Side-chain changes in a minibinder against the CBM2 domain of endoglucanase A

A tryptophan on an exposed beta strand, flanked by two more, marked the site on this target, the CBM2 carbohydrate-binding domain of endoglucanase A from Cellulomonas fimi. The binder was a 66-residue miniprotein that faced it with its first helix, its second strand and nearby loops. Every structure here was computed, and every verdict on binding came from a prediction of the interface rather than a measurement.

Target sequence: APGCRVDYAVTNQWPGGFGANVTITNLGDPVSSWKLDWTYTAGQRIQQLWNGTASTNGGQVSVTSLPWNGSIPTGGTASFGFNGSWAGSNPTPASFSLNGTTCTGT

Starting binder: SSVREFDFVFRGIDVRKADNAIPNALQNLAIEQAKKAGFPNLTGITVEPDPDPAKGRIYIRVKAEN

Predicted structure:
């Protein structure tokens, strides 16, 4: 069964940089912490991120919850924001995974 | 052209209680202030909420050039 939907929004973009807001909707069982994973394919990198903790390896990005925003009931949301870098293009990631489960709604 | 740094401190914003889009909205306000000051070509921006969210501060630095 589908367990999540992710809304990824680029809120501002300038040469070499962008800002984004990401909203996770939990459609599955309640969670007490979350880890959102995605892959950048055009060389984008995270520069600063808030309301989460970023861990990156090349284009692979993992964002984990903080102590106060890890609980998401069924139908609930959590969100975080960041600034990132881009060169050439800034395509939206093709898919996201929440706690190891691929989300719907790119 | 010359590069100028603009520093902003926004207060009264506890990210645990506020919309997560607020740091992005404040970022846009800071960018518009740099444009109004004659520096429309953004070259960098840093957004750093205070590590203690109860302090309610968000620090934004805009680098821009004319």
């Amino acid at each position: 069964a589908p367990g999540c939907r992710v809304d990824y929004a680029v809120t501002n973009q300038w040469p070499g940089g962008f800002g984004a807001n990401v909203t996770i909707t939990n459609l599955g069982d309640p969670v007490s912490s979350w880890k959102l994973d995605w892959t950048y394919t055009a060389g984008q990198r995270i520069q600063q991120l808030w309301n989460g903790t970023a861990s990156t390896n090349g284009g692979q990005v993992s964002v984990t919850s903080l102590p106060w925003n890890g609980s998401i009931p069924t139908g609930g949301t959590a969100s975080f924001g960041f600034n990132g870098s881009w060169a050439g293009s800034n395509p939206t990631p093709a898919s996201f995974s929440l706690n190891g489960t691929t989300c719907t709604g790119t | 052209s010359s590069v100028r740094e603009f520093d902003f401190v926004f207060r009264g914003i506890d990210v645990r209680k506020a919309d997560n889009a607020i740091p992005n909205a404040l970022q846009n306000l800071a960018i518009e202030q740099a444009k109004k000051a004659g520096f429309p070509n953004l070259t960098g921006i840093t957004v750093e909420p205070d590590p203690d969210p109860a302090k309610g501060r968000i620090y934004i630095r805009v680098k821009a050039e004319n």

Each mutant was made from the best design so far, called the template. Residues belong to the binder unless marked as the target's.

1. With tryptophan in place of both Val47 and Pro53, predicted binding was weaker than for the template. Val47, on the strand, had rested against target Trp50 and made a backbone hydrogen bond to target Gln48, while Pro53, in a loop, had met target Trp68. The mutant could not be placed reliably, so crowding by the larger rings was only a guess.

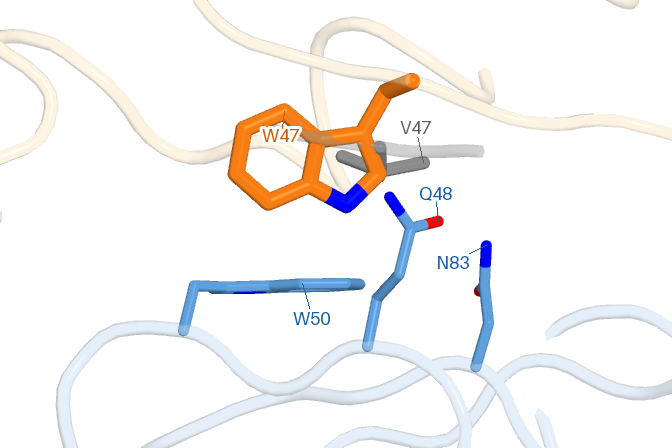
Tryptophan in place of Val47 near target Gln48, Trp50 and Asn83, with the old side chain gray, the new one orange and target residues blue. Each close-up shows one of several predicted models, with close polar atoms joined by dashes; the description keeps to bonds found in a majority of the models.

2. Carrying leucine in place of Thr46, the binder was expected to attach about as firmly, and the template was kept. The threonine had packed from the strand against target Gln48, whereas leucine only grazed the target's Gln48 and Asn83. Gln27 and Asn28 lost hydrogen bonds, perhaps offset by a new one from the Thr43 backbone to target Trp14.

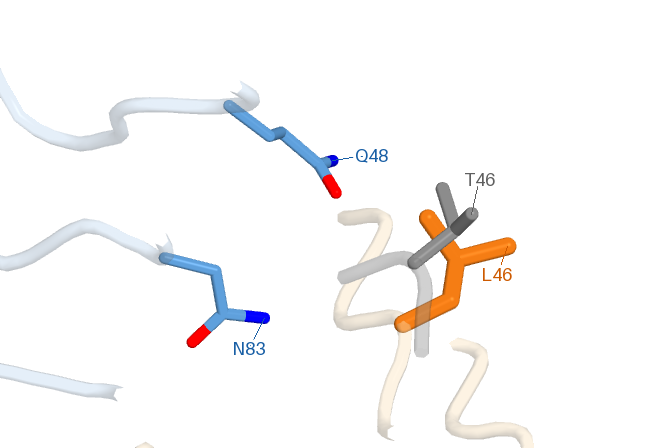
Leucine in place of Thr46, beside target Gln48 and Asn83.

3. Following the introduction of glutamine in place of Asn20, tryptophan in place of Pro23 and tyrosine in place of Val47, computed binding was reduced. Asn20, on the helix, had hydrogen-bonded to the target's Asn51 and Ser79, and the other two had both touched target Trp50. No dependable arrangement emerged to show which change was responsible.

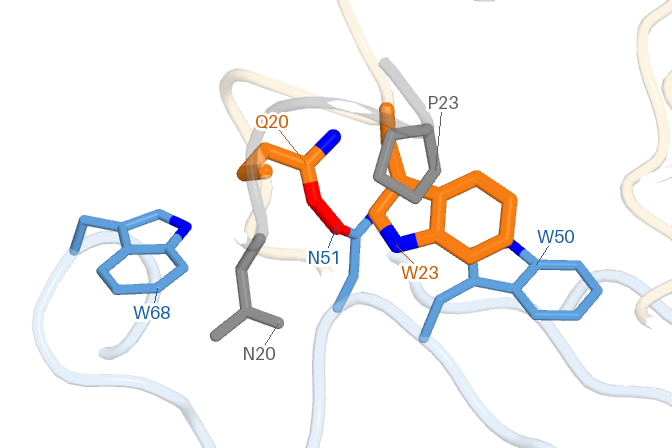
Glutamine in place of Asn20 and tryptophan in place of Pro23 near target Trp50, Asn51 and Trp68, with the old binder laid onto the new pose.

4. Glutamine in place of Asn20, methionine in place of Asn24 and tyrosine in place of Thr46 together seemed favorable to predicted binding, and this mutant became the template. On the helix, Asn24 had touched target Thr11 and bonded to the backbone of target Ala20; methionine spread across the target's Thr11, Gly19, Ala20, Asn21 and Trp50. Gln20 stayed against the target's Asn51 and Ser79, Tyr46 kept the contact with target Gln48, and Val15 reached target Trp68. Broader packing may have helped, but no single change could be credited.

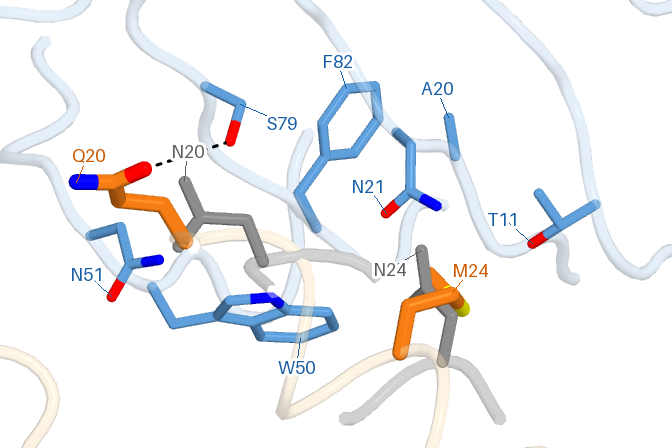
Glutamine in place of Asn20 and methionine in place of Asn24, among target Thr11, Ala20, Asn21, Trp50, Asn51 and Ser79.

5. With asparagine in place of Gln20 and tyrosine in place of Pro23, the modelled binder held the target more firmly, and both changes were carried forward. The restored Asn20 hydrogen-bonded to the target's Trp50, Asn51 and Ser79 and to the backbone of its Phe80 and Gly81. Tyr23 took over the proline's contact with target Trp50, and the Ala18 backbone gained a bond to target Asn51. An aromatic ring plausibly offered the indole more surface than proline had, although the two changes were not separated.

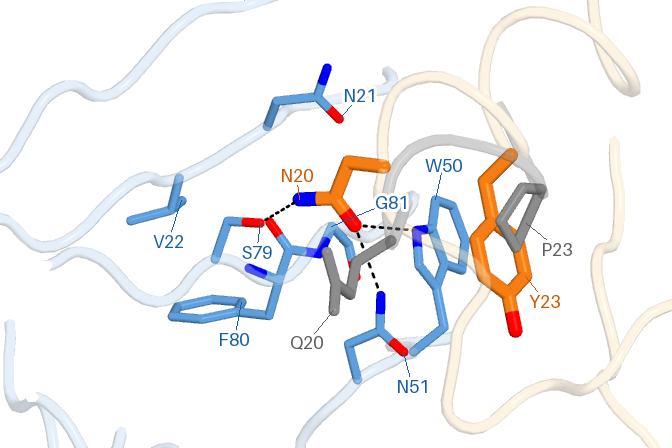
Asparagine in place of Gln20 and tyrosine in place of Pro23 near target Trp50, Asn51, Ser79, Phe80 and Gly81, with the old binder laid onto the new pose.

6. With methionine in place of Asn20, predicted binding was about the same as for the template, which stayed unchanged. The asparagine's hydrogen bonds gave way to packing against the target's Asn21, Trp50, Asn51, Ser79 and Phe80. Nonpolar contact apparently could stand in for the polar network here.

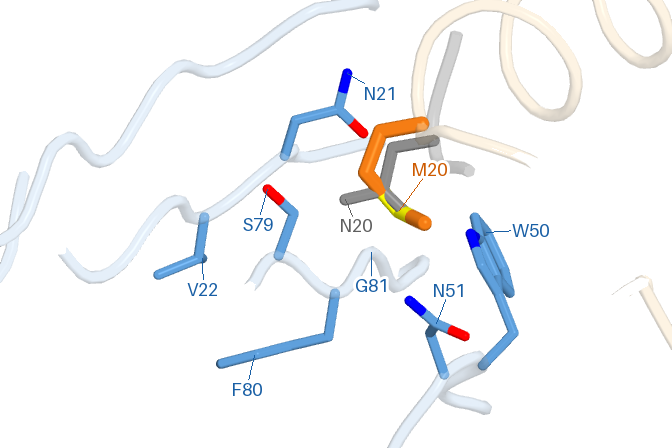
Methionine in place of Asn20, among target Asn21, Trp50, Asn51, Ser79 and Phe80.

7. Carrying leucine in place of Thr43, the binder was predicted to attach less firmly. This strand residue had only brushed the target's Trp14 and Pro15, and now made a backbone hydrogen bond to that tryptophan. Farther away, Pro53 left target Trp68, and Asn20 lost its bonds to the target's Asn51 and Ser79. The local contacts did not explain the decline.

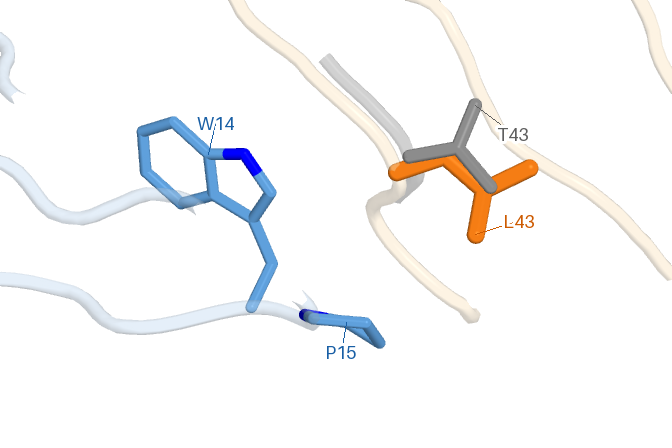
Leucine in place of Thr43, beside target Trp14 and Pro15.

8. Following the introduction of phenylalanine in place of Tyr23 and glutamine in place of Gly56, computed binding was reduced. Phe23 still lay against target Trp50 and also reached target Asn51, while loop position 56 made no lasting contact before or after. Among other shifts, Val47 lost its backbone bond to target Gln48. Either the missing hydroxyl or the loss of a flexible glycine could have been responsible.

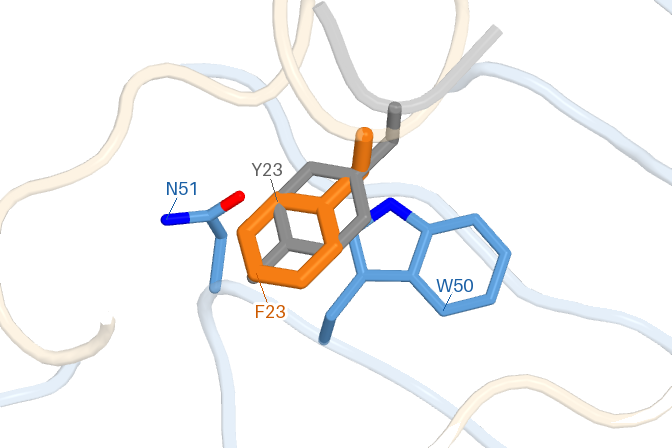
Phenylalanine in place of Tyr23, beside target Trp50 and Asn51.

9. Tyrosine in place of Arg16, tryptophan in place of Thr43 and glutamine in place of Ile45 together seemed strongly unfavorable to predicted binding. Arg16 had reached from its loop to target Trp68, and Ile45 had packed from the strand against target Trp14. Disturbing both flanking tryptophans at once may have been costly, but the mutant's position was too uncertain to read new contacts.

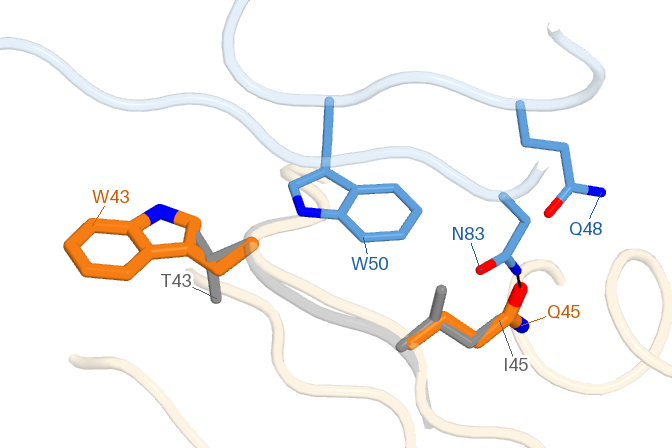
Glutamine in place of Ile45 and tryptophan in place of Thr43, with target Gln48, Trp50 and Asn83 drawn and the old binder laid onto the new pose.

10. With threonine in place of Leu42, the modelled binder held the target less firmly. Both side chains touched target Trp14 from the strand, but the smaller, more polar and beta-branched threonine probably suited the indole less well. Pro53 also lost contact with target Trp68.

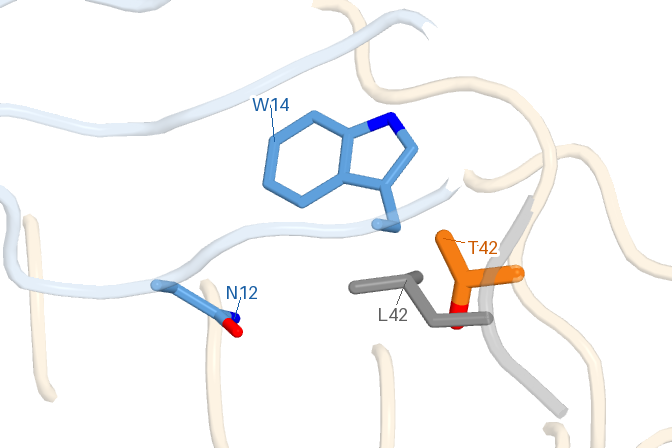
Threonine in place of Leu42, beside target Asn12 and Trp14.

11. With methionine in place of Arg16 and isoleucine in place of Thr43, predicted binding was weaker than for the template. Met16 kept the packing against target Trp68 and added a backbone bond, while Ile43 remained at the fringe. Asn20 lost its bond to target Trp50, and Pro53 left target Trp68. Arginine can offer an aromatic ring a positive charge, which methionine cannot, but replacing Thr43 alone had already been costly, so the cause stayed open.

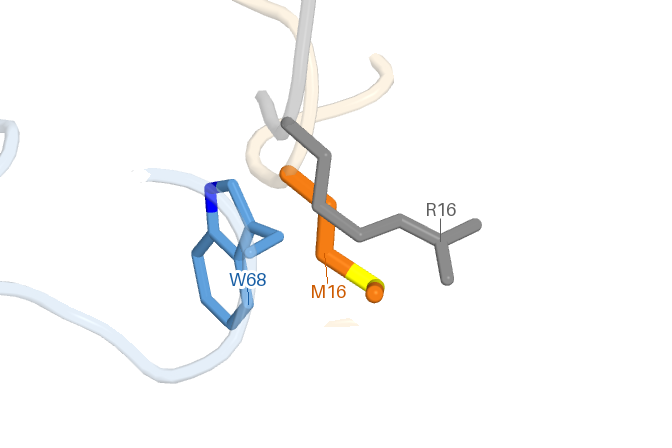
Methionine in place of Arg16, beside target Trp68.

12. Carrying valine in place of Asn20 and leucine in place of Tyr46, the binder was expected to attach with roughly equal firmness, and the template stood. Valine gave up the side-chain hydrogen bonds but still touched target Phe80 and bonded through its backbone to target Asn51. Leucine met target Gln48 as tyrosine had. Position 20 again appeared tolerant of a nonpolar residue.

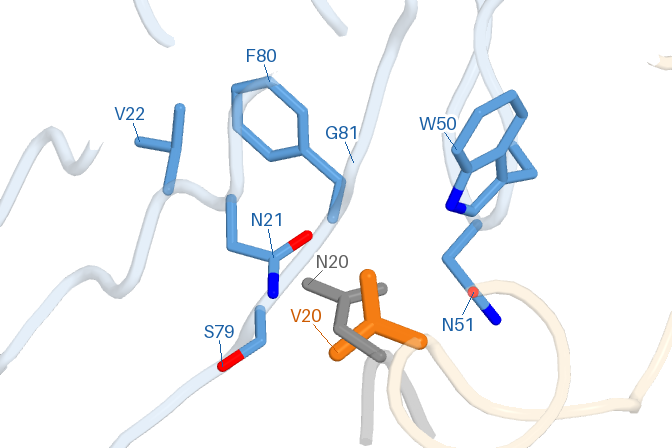
Valine in place of Asn20, among target Asn21, Trp50, Asn51, Ser79 and Phe80.

13. Following the return of asparagine in place of Met24, computed binding was greatly enhanced, and this mutant became the template. Methionine had by now retained only its packing against target Thr11, whereas asparagine hydrogen-bonded to target Asn21, a partner it had lacked in the starting binder. A short amide seemed to suit this polar patch, so mutant 4 may have improved despite its methionine. Asn20 lost its bonds to the target's Asn51 and Ser79, which suggested that they were dispensable.

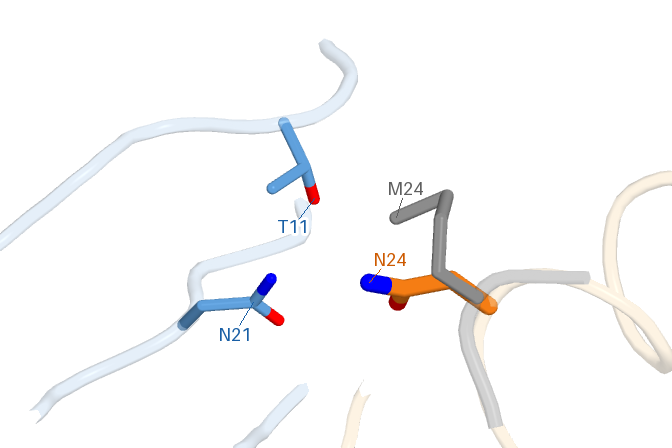
Asparagine in place of Met24, beside target Thr11 and Asn21.

14. Histidine in place of Ala18 seemed unfavorable to predicted binding. The alanine's backbone had bonded to target Asn51, but histidine found no stable contact. Asn20 rearranged, and Asn24 lost its bond to target Asn21, as though the larger residue had unsettled the loop and the adjoining helix.

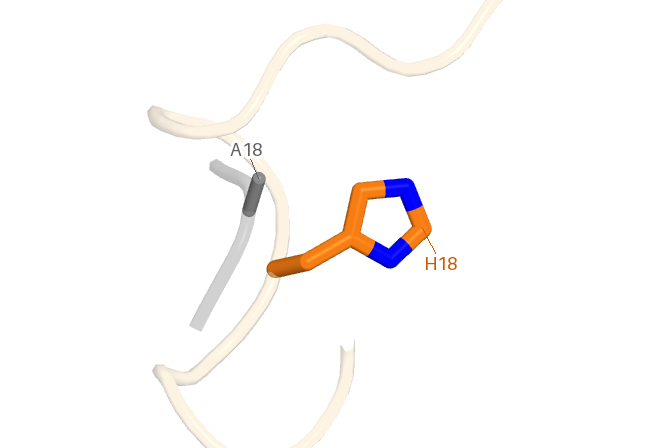
Histidine in place of Ala18, with no target residue close enough to be drawn.

15. With tryptophan in place of both Thr43 and Gly44 and tyrosine in place of Ile45, the modelled binder held the target less firmly. Trp43 gained a backbone bond to target Trp14, which Trp44, like the glycine, scarcely touched. Tyr45 kept the packing on that ring and added packing and hydrogen bonds at target Asn83, while Gln27 lost its own bond there. The tyrosine may have displaced a more useful partner, though its effect was not isolated.

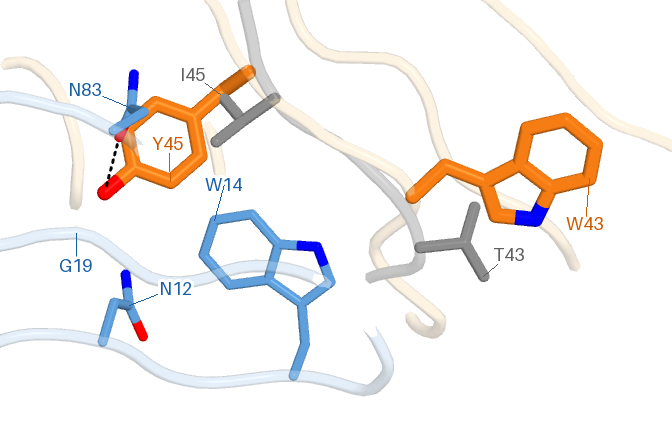
Tyrosine in place of Ile45 and tryptophan in place of Thr43, near target Asn12, Trp14, Gly19 and Asn83.

16. With leucine in place of Gln27, predicted binding was far weaker than for the template. Glutamine had reached from the helix to hydrogen-bond with target Asn83; leucine, having no amide, settled against target Trp50 instead. The polar contact appeared important in this template, although mutant 2 had lost it at little cost while keeping the glutamine.

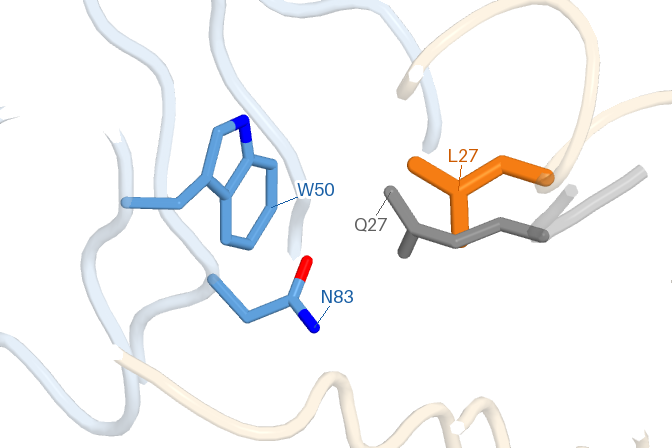
Leucine in place of Gln27, beside target Trp50 and Asn83.

17. Carrying phenylalanine in place of Tyr23, proline in place of Leu42 and leucine in place of Tyr46, the binder was expected to attach far less firmly. The old residues had packed against the target's Trp50, Trp14 and Gln48, respectively, and the mutant gave no trustworthy complex. Proline, which lacks a backbone amide hydrogen and often disrupts strands, was a plausible but unproven culprit.

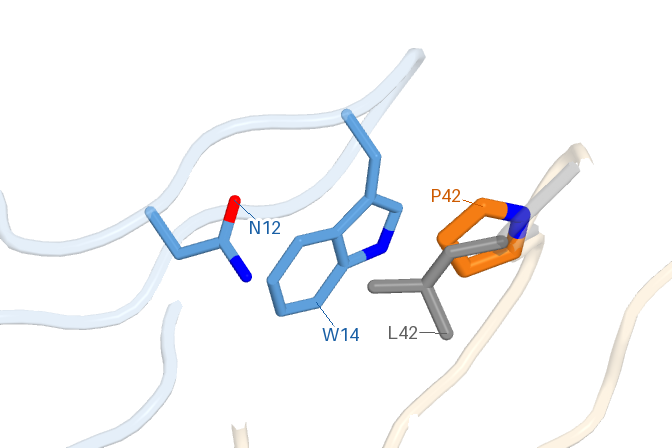
Proline in place of Leu42, near target Asn12 and Trp14.

18. Following the introduction of leucine in place of Ile31, isoleucine in place of Leu42 and leucine in place of Tyr46, computed binding was reduced. Each kept its predecessor's contact: Leu31 skimmed target Asn12 from the helix, Ile42 met target Trp14, and Leu46 met target Gln48. Ile45 gained a backbone bond to target Asn83, but Val47 lost its bond to target Gln48 and Asn20 left target Phe80. Altered side-chain shapes may have shifted the strand.

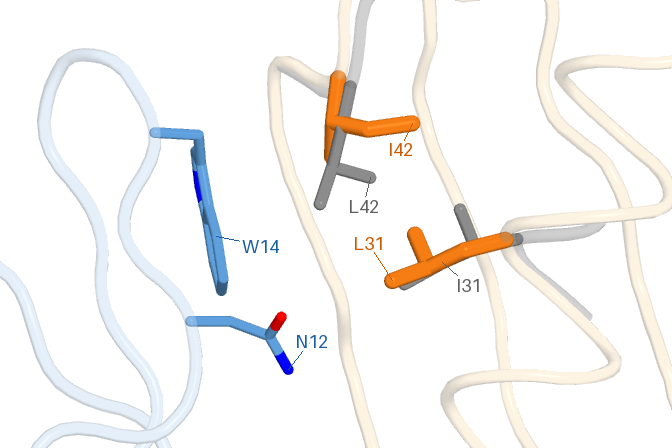
Isoleucine in place of Leu42 and leucine in place of Ile31, near target Asn12 and Trp14.

The best design overall was mutant 13, which had a confidently modelled interface and was predicted to bind far better than the starting binder. It differed from the start only by tyrosine in place of Pro23 and tyrosine in place of Thr46.

Final binder: SSVREFDFVFRGIDVRKADNAIYNALQNLAIEQAKKAGFPNLTGIYVEPDPDPAKGRIYIRVKAEN

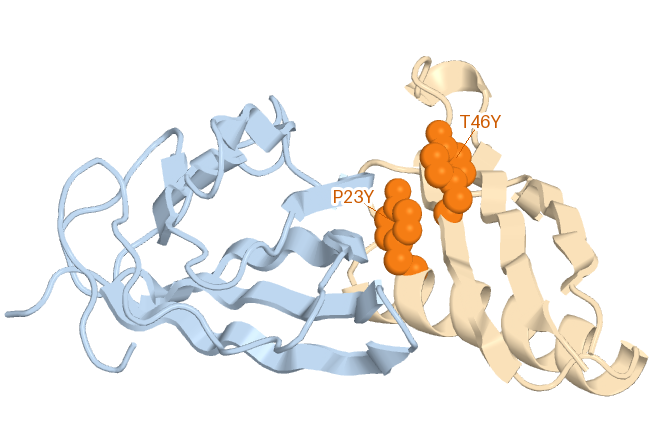
The whole final complex, with the target pale blue, the binder pale orange and the side chains that differ from the start as orange spheres.

The predictions favored a binder that covered all three tryptophans of the site: aromatic Tyr23 and compact Val47 against target Trp50, aliphatic Leu42 and Ile45 against target Trp14, and Arg16 against target Trp68. They also favored amides on the helix, with Asn24 bonding to target Asn21 and Gln27 to target Asn83, the positions where single changes mattered most. Small Ala18 and Val47 supplied backbone bonds to the target's Asn51 and Gln48, and Tyr46 packed against the latter, though its own benefit was never isolated. Position 20 accepted polar or nonpolar side chains, at least alongside Met24.

The predictions disfavored hydrophobic replacements for the amides at 24 and 27, threonine at 42, histidine at 18 and every mutant that enlarged Thr43. Mutants with large aromatic rings at 47 also fared worse, although those rings always came with other changes.